# Designing a minibinder for a Pectinatus XRE regulator

How can a binder cover a hydrophobic patch while accommodating the charged side chains around it? That is the problem posed by this largely helical site on a DNA-binding XRE family transcriptional regulator from Pectinatus.

Target sequence: MNIIEEKRLRLGLTQKQLADKIGVDRTTVGKWELGISIPRIEKLLILAKTLDCSIEDIYSCQKERLHT

Starting 94-residue minibinder: HPVEIEEGAFEYEKKSKKRRIVRGAVKTKSGRYYKGRADIRFENGEWVLDAELSRVSKKEFERAAKKAAAAKPPSPAERLFSYPLFAYMISRQQ

Modelled complex:
């Protein structure tokens, strides 16, 4: 399971609610959770705060899923 | 046009759950060399990045990279994060 999706669900947020908190479109959160894209650094910092998780761990997990 | 890093050497210090200091020396795929420091802090409910970056000579890069290589290596997660961090810092200067 994608770490962003896992943490979002644990907080009881919809994709749109998370997207609104980060300042992105809902489809962008969808792409992150599918492992299609990686958040930019400035969004990653906001995401780490919002999901209460490690900056480094979010990026490494996303990179692992995007791996090809 | 995205900044891509060809080679990087980093010193990654996790000062606390709320602060990281990342020093690095990088070579971009365009053949430019940079040295820098990122101070990442959690302040007033927000993660903030305070960064210093300088374009340097190849010799300065090699010296900084050798120093970083002699220090404690970053963890795999820290190393993976350091690359996009420095690419972002460089792109902000463009």
């Amino acid at each position: 399971m994608n770490i962003i999706e896992e943490k979002r669900l644990r907080l009881g947020l919809t994709q749109k609610q998370l997207a609104d908190k980060i300042g992105v479109d809902r489809t962008t959160v969808g792409k992150w959770e599918l492992g299609i894209s990686i958040p930019r650094i400035e969004k990653l910092l906001i995401l780490a705060k919002t999901l209460d998780c490690s900056i480094e761990d979010i990026y490494s997990c996303q990179k692992e899923r995007l791996h090809t | 046009h995205p900044v891509e890093i060809e080679e990087g050497a980093f010193e990654y210090e996790k000062k606390s759950k709320k602060r990281r200091i990342v020093r690095g020396a990088v070579k971009t795929k365009s053949g430019r060399y940079y040295k820098g420091r990122a101070d990442i802090r959690f302040e007033n409910g927000e993660w903030v990045l305070d960064a210093e970056l300088s374009r340097v000579s190849k010799k300065e890069f090699e010296r900084a990279a050798k120093k970083a290589a002699a220090a404690k290596p970053p963890s795999p997660a820290e190393r993976l994060f350091s690359y996009p961090l420095f690419a972002y810092m460089i792109s902000r200067q463009q």

All structures and binding outcomes here are computer predictions, not measurements. Each variant is compared with the baseline, the best design so far, and all substitutions are in the binder.

## Helix 2 and the binder's periphery

Q: What happens with P2->S and P73->K in loops, plus P76->E in helix 2?

A: The combination is predicted to be damaging. None of these prolines touches the target consistently, and the variant has no reliable bound model, so contacts cannot explain the loss.

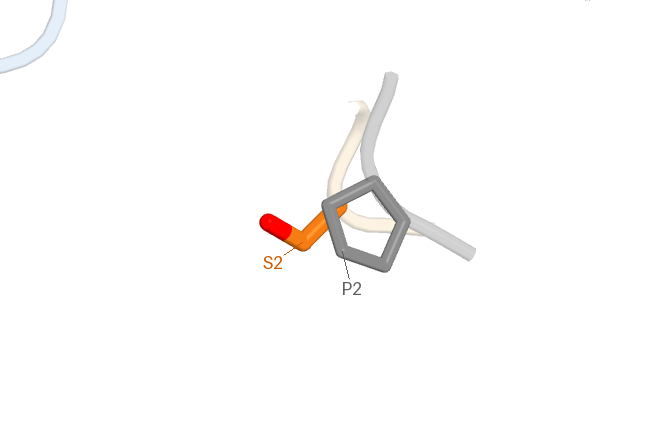
P2->S, with no target residue nearby; close-ups show old side chains in gray, new ones in orange and target residues in blue. In every panel, a dashed line is a polar contact in that particular model; only those that persist from model to model count as bonds in the text.

Q: What about F42->M in strand 3, A70->K in helix 1, and P84->H and S91->A in helix 2?

A: This variant is predicted to be advantageous and becomes the baseline. Like the proline, H84 meets target I41 and Y59, but it also reaches I38 and R40 and hydrogen-bonds to Y59. Binder Y88 gains a hydrogen bond to target E42, while position 42 loses target K49. Histidine's polar ring plausibly helps, though its contribution is not isolated.

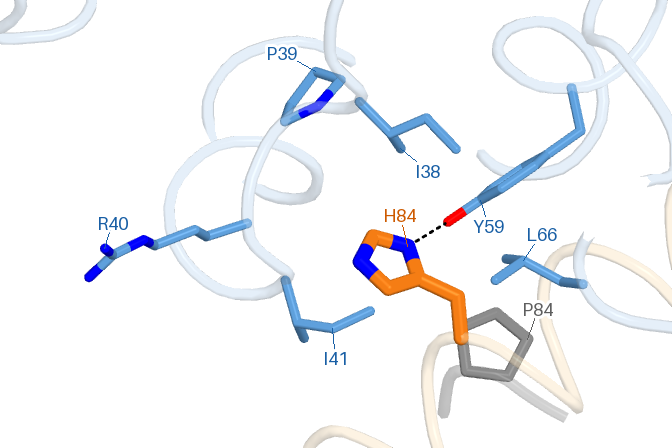
P84->H beside target I38, R40, I41 and Y59.

Q: Does the loop substitution P73->K matter alone?

A: It is predicted to be tolerated, with essentially no change, and is not kept. Neither residue has lasting contact with the target.

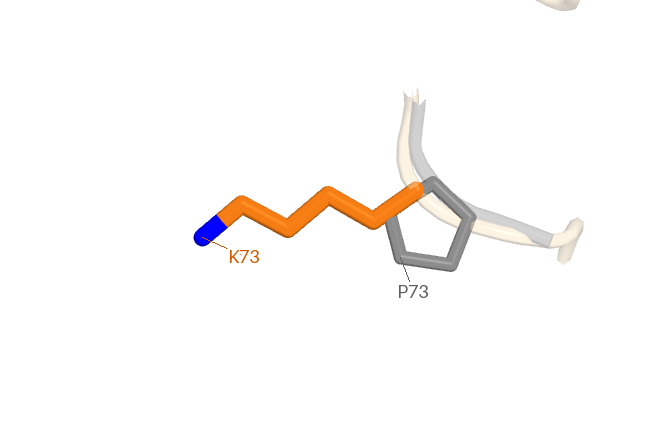
P73->K, with no target residue close enough to draw.

Q: How does A77->Y in helix 2 fare?

A: It is predicted to be severely damaging. Alanine sits against target Y59, and the variant cannot be placed confidently. A tyrosine ring probably needs more room than this spot offers.

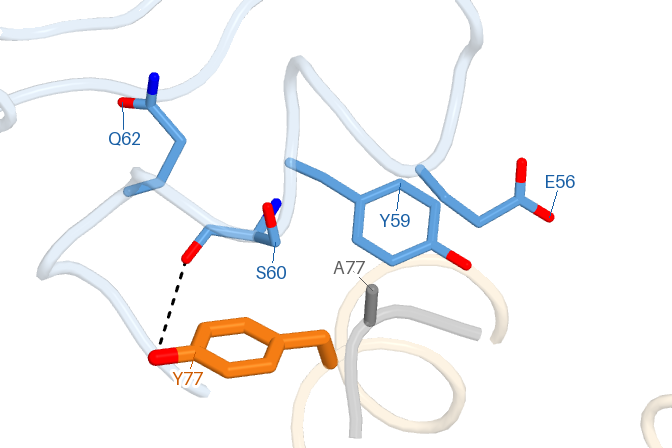
A77->Y near target E56, Y59, S60 and Q62.

## Around target E56 and E42

Q: What does K14->L do in strand 1?

A: Leucine is predicted to be advantageous and joins the baseline. Lysine has no stable target contact, whereas L14 grazes target E56. Binder E78 also ceases to hold its charge close to that glutamate, so reduced repulsion between negative charges may contribute.

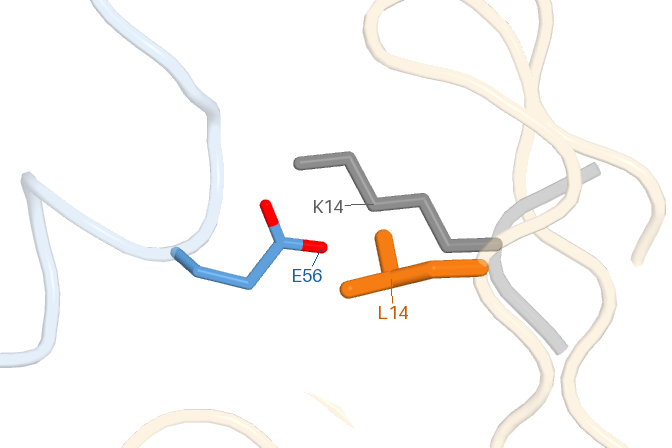
K14->L beside target E56.

Q: What follows from D50->N in strand 4, K66->R in helix 1, and H84->Q and Y88->A in helix 2?

A: Together they are predicted to be highly damaging. Q84 keeps the hydrogen bond to target Y59 but loses packing against it and R40. A88 gives up target E42 and only brushes I41. Positions 50 and 66 make no regular contact, so removing the rings is the likelier cause.

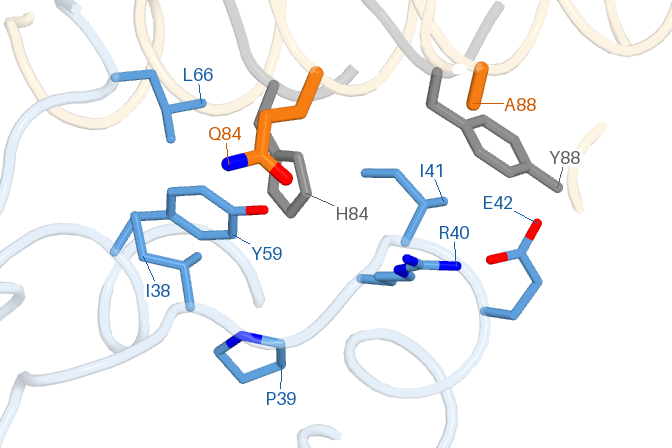
H84->Q and Y88->A with target I38, R40, I41, E42 and Y59.

## The hydrophobic patch and its charged rim

Q: What of W47->Y in strand 4, with L80->M and L85->I in helix 2?

A: The set is predicted to be advantageous, and all three carry forward. Y47 retains target L45, K49 and I55 and adds A48. M80 reaches target Q62 as well as Y59, while I85 stays on target I41. Binder K17 gains packing against target C53, plus a salt bridge and backbone hydrogen bond to D52. These gains apparently outweigh losing the binder's G45 backbone hydrogen bond to target K49 and H84's packing against target Y59.

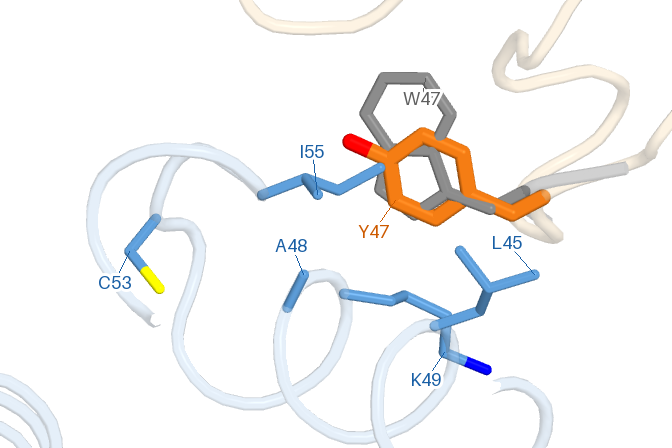
W47->Y among target L45, A48, K49 and I55.

Q: How do R20->H in strand 2 and A77->F, E78->N and I85->W in helix 2 combine?

A: They are predicted to be severely damaging, leaving no dependable complex. In the baseline, R20 forms a salt bridge with target E56, which a mostly neutral histidine would struggle to replace. Larger rings at 77 and 85 may also crowd target Y59 and I41.

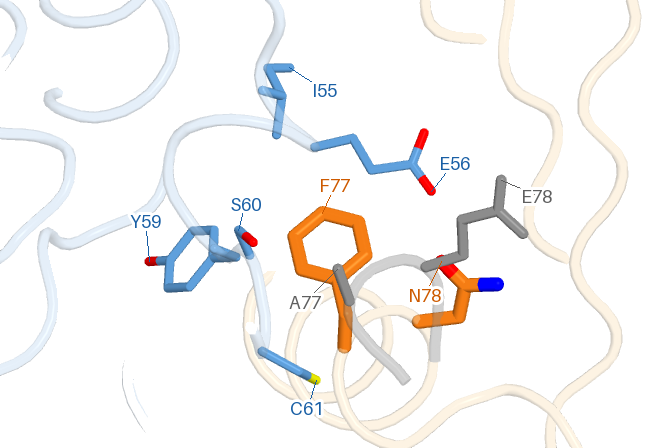
A77->F and E78->N near target I55, E56, Y59 and S60.

Q: And A77->T, E78->D and Y88->W, all in helix 2?

A: The prediction is strongly damaging, with the binder's placement uncertain. Tryptophan lacks the tyrosine hydroxyl suited to bonding with target E42, and branched threonine may fit poorly where alanine meets target E56 and Y59.

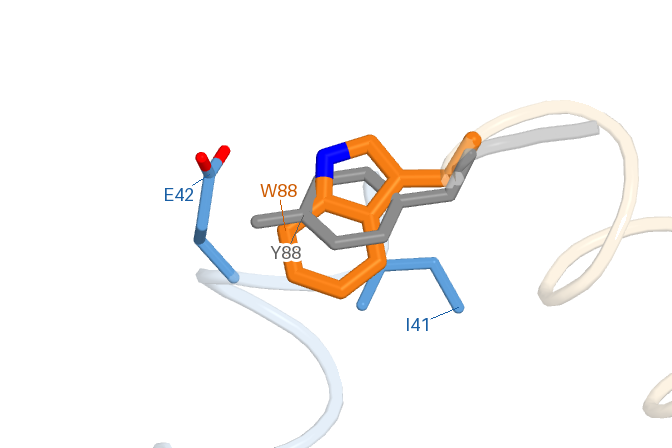
Y88->W by target I41 and E42, with the variant laid onto the baseline's pose.

Q: What does R20->F in strand 2 do by itself?

A: This substitution is predicted to be severely damaging, and no convincing bound arrangement emerges. Arginine both lies against target I55 and pairs with E56. Phenylalanine offers hydrophobic surface but no charge, suggesting that the salt bridge matters, although ring shape could too.

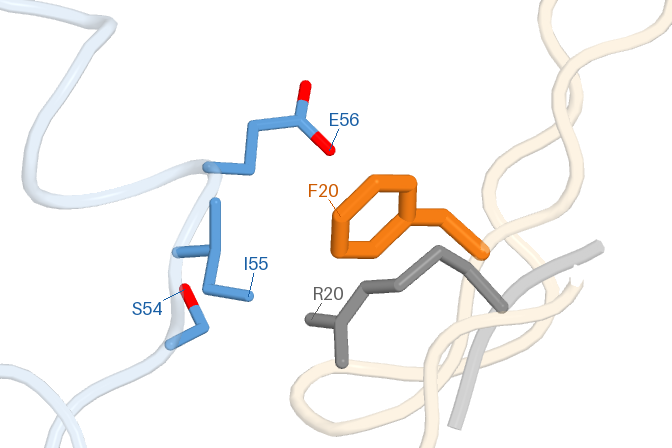
R20->F beside target S54, I55 and E56.

Q: What if Y47->W restores strand 4's tryptophan, alongside K18->H in a loop and R79->Y in helix 2?

A: The variant is predicted to be highly damaging. W47 holds target L45 and I55 but loses A48 and K49. Position 18 loses its faint touch on target D52, and binder K17 lets go of D52 and C53. Contacts regained by binder G45 and H84 seem insufficient to compensate.

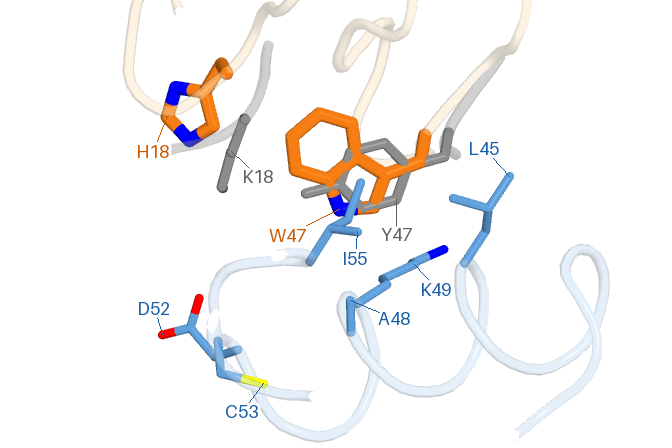
Y47->W and K18->H with target L45, A48, K49, D52 and I55.

Q: How does the binder take L14->G in strand 1, R20->H in strand 2 and I85->P in helix 2?

A: These are predicted to be severely damaging, and the modelled complex is unreliable. They remove the arginine paired with target E56 and the isoleucine against target I41. Glycine in a strand and proline in a helix may also unsettle the fold.

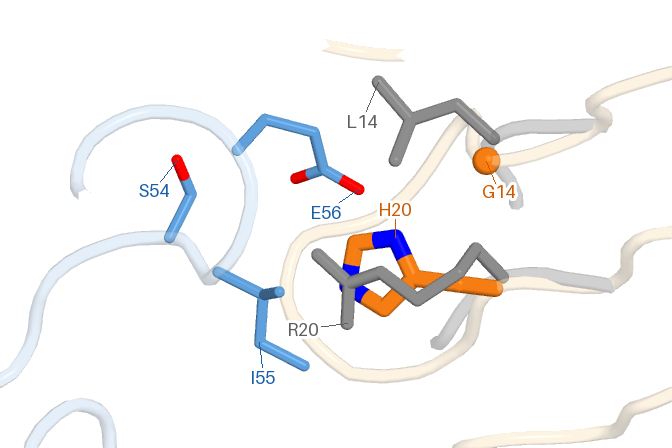
R20->H and L14->G near target S54, I55 and E56, with the variant superimposed on the baseline's pose.

Q: What comes of K17->H and K18->N in a loop, with F81->E in helix 2?

A: A strongly damaging effect is predicted, without a trustworthy binding geometry. F81 nestles among target I41, L44, I55 and Y59, where burying a carboxylate should be costly. Replacing K17 probably also sacrifices its salt bridge to target D52.

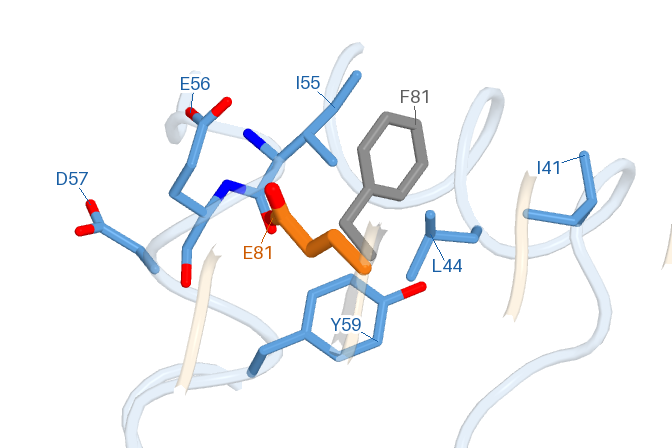
F81->E among target I41, L44, I55 and Y59, with the variant placed in the baseline's pose.

Q: What about R20->N and Y47->F in the strands, plus A77->W and R79->S in helix 2?

A: This set is predicted to be severely damaging, with no clear bound position. It removes the charge facing target E56 and adds bulk beside target Y59, echoing earlier single substitutions. The effect of losing Y47's hydroxyl cannot be separated from these.

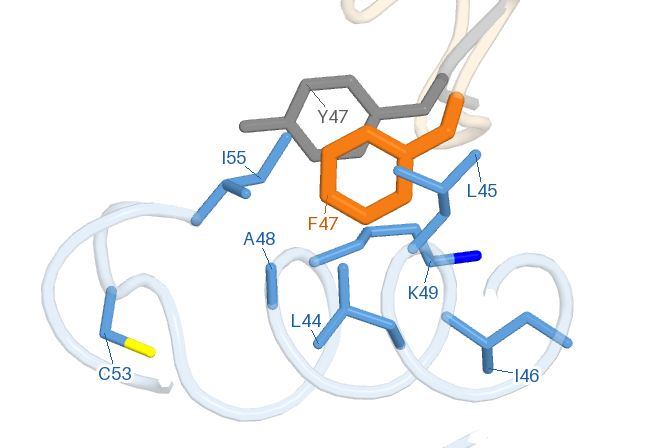
Y47->F near target L45, A48, K49 and I55, with the variant overlaid on the baseline's pose.

Q: How do K18->R in a loop and M80->D and F81->L in helix 2 perform?

A: They are predicted to be highly damaging. L81 touches target I55, E56 and Y59 but no longer reaches I41 or L44, and D80 trades target Y59 and Q62 for K63. R18 gains a salt bridge to target D52, which apparently cannot offset the lost hydrophobic packing.

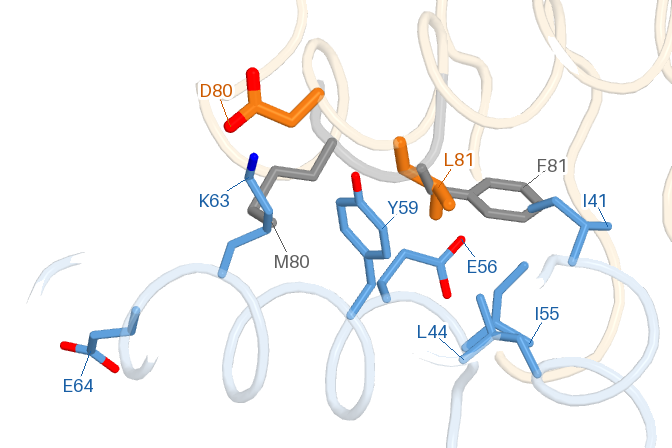
F81->L and M80->D with target I41, L44, I55, Y59 and K63.

Q: What is the effect of L14->E in strand 1, Y47->W in strand 4, and Y83->E and Y88->L in helix 2?

A: In combination they are predicted to be severely damaging, and where the binder sits becomes unclear. E14 may put a negative charge beside target E56, and leucine's side chain cannot make Y88's hydrogen bond to target E42. Y83 has no consistent target contact, and tryptophan served at 47 in earlier baselines, so their share of the loss is uncertain.

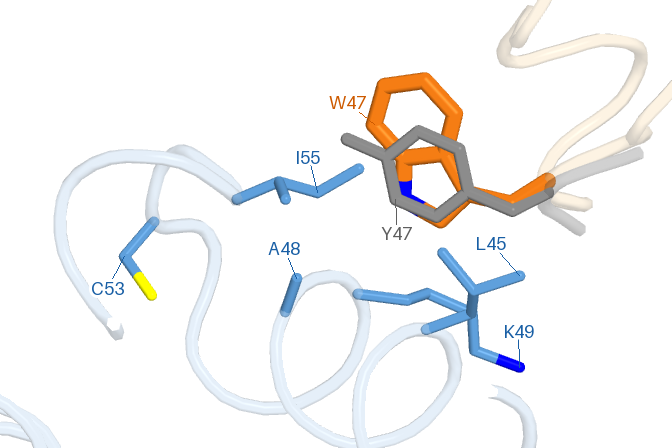
Y47->W near target L45, A48, K49, C53 and I55, with the variant laid onto the baseline's pose.

Q: What results from K18->H in a loop, Y47->V in strand 4 and I85->M in helix 2?

A: The result is predicted to be strongly damaging. Of the tyrosine's target partners, V47 keeps only L45, and binder K17 loses its hydrogen bond to target D52's backbone. H18 finds target K49 and M85 retains target I41, so valine's short reach is a plausible cause.

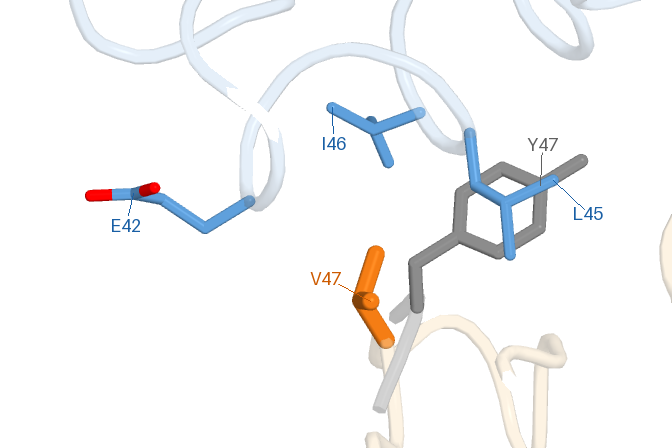
Y47->V near target E42, L45 and I46, with the baseline binder laid onto the variant's pose.

## The whole interface

The best design carries K14->L, F42->M, W47->Y, A70->K, L80->M, P84->H, L85->I and S91->A. It is predicted to bind far better than the starting design, and its interface is modelled with confidence.

Final sequence: HPVEIEEGAFEYELKSKKRRIVRGAVKTKSGRYYKGRADIRMENGEYVLDAELSRVSKKEFERAAKKAAKAKPPSPAERMFSYHIFAYMIARQQ

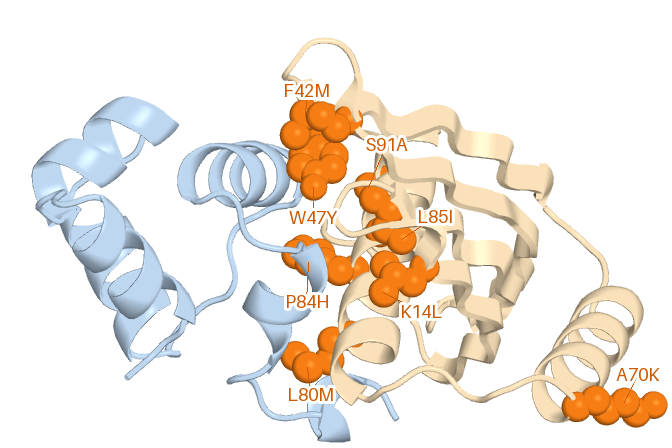
The whole final complex, with the target in pale blue, the binder in pale orange and side chains that differ from the start as orange spheres.

On the hydrophobic patch, the predictions favor aromatic rings: binder F81 among target I41, L44, I55 and Y59, and binder Y47 across target L45, A48, K49 and I55. Nonpolar M80 and I85 extend the binder's cover over target Y59 and I41, while position 77 appears to need a side chain as small as alanine.

At the rim, they favor side chains that both pack and form polar bonds. Binder H84, Y88 and Y12 hydrogen-bond to target Y59, E42 and E56, respectively, and binder R20, K17 and E46 meet the opposite charges of target E56, D52 and K49.

The clearest predicted warnings, each from a single substitution, are against a bulky ring at 77 and against trading R20 for an uncharged ring. Variants with several substitutions suggest, less certainly, avoiding smaller side chains at 47, 81 and 88, and keeping negative charge off the hydrophobic patch and away from target E56.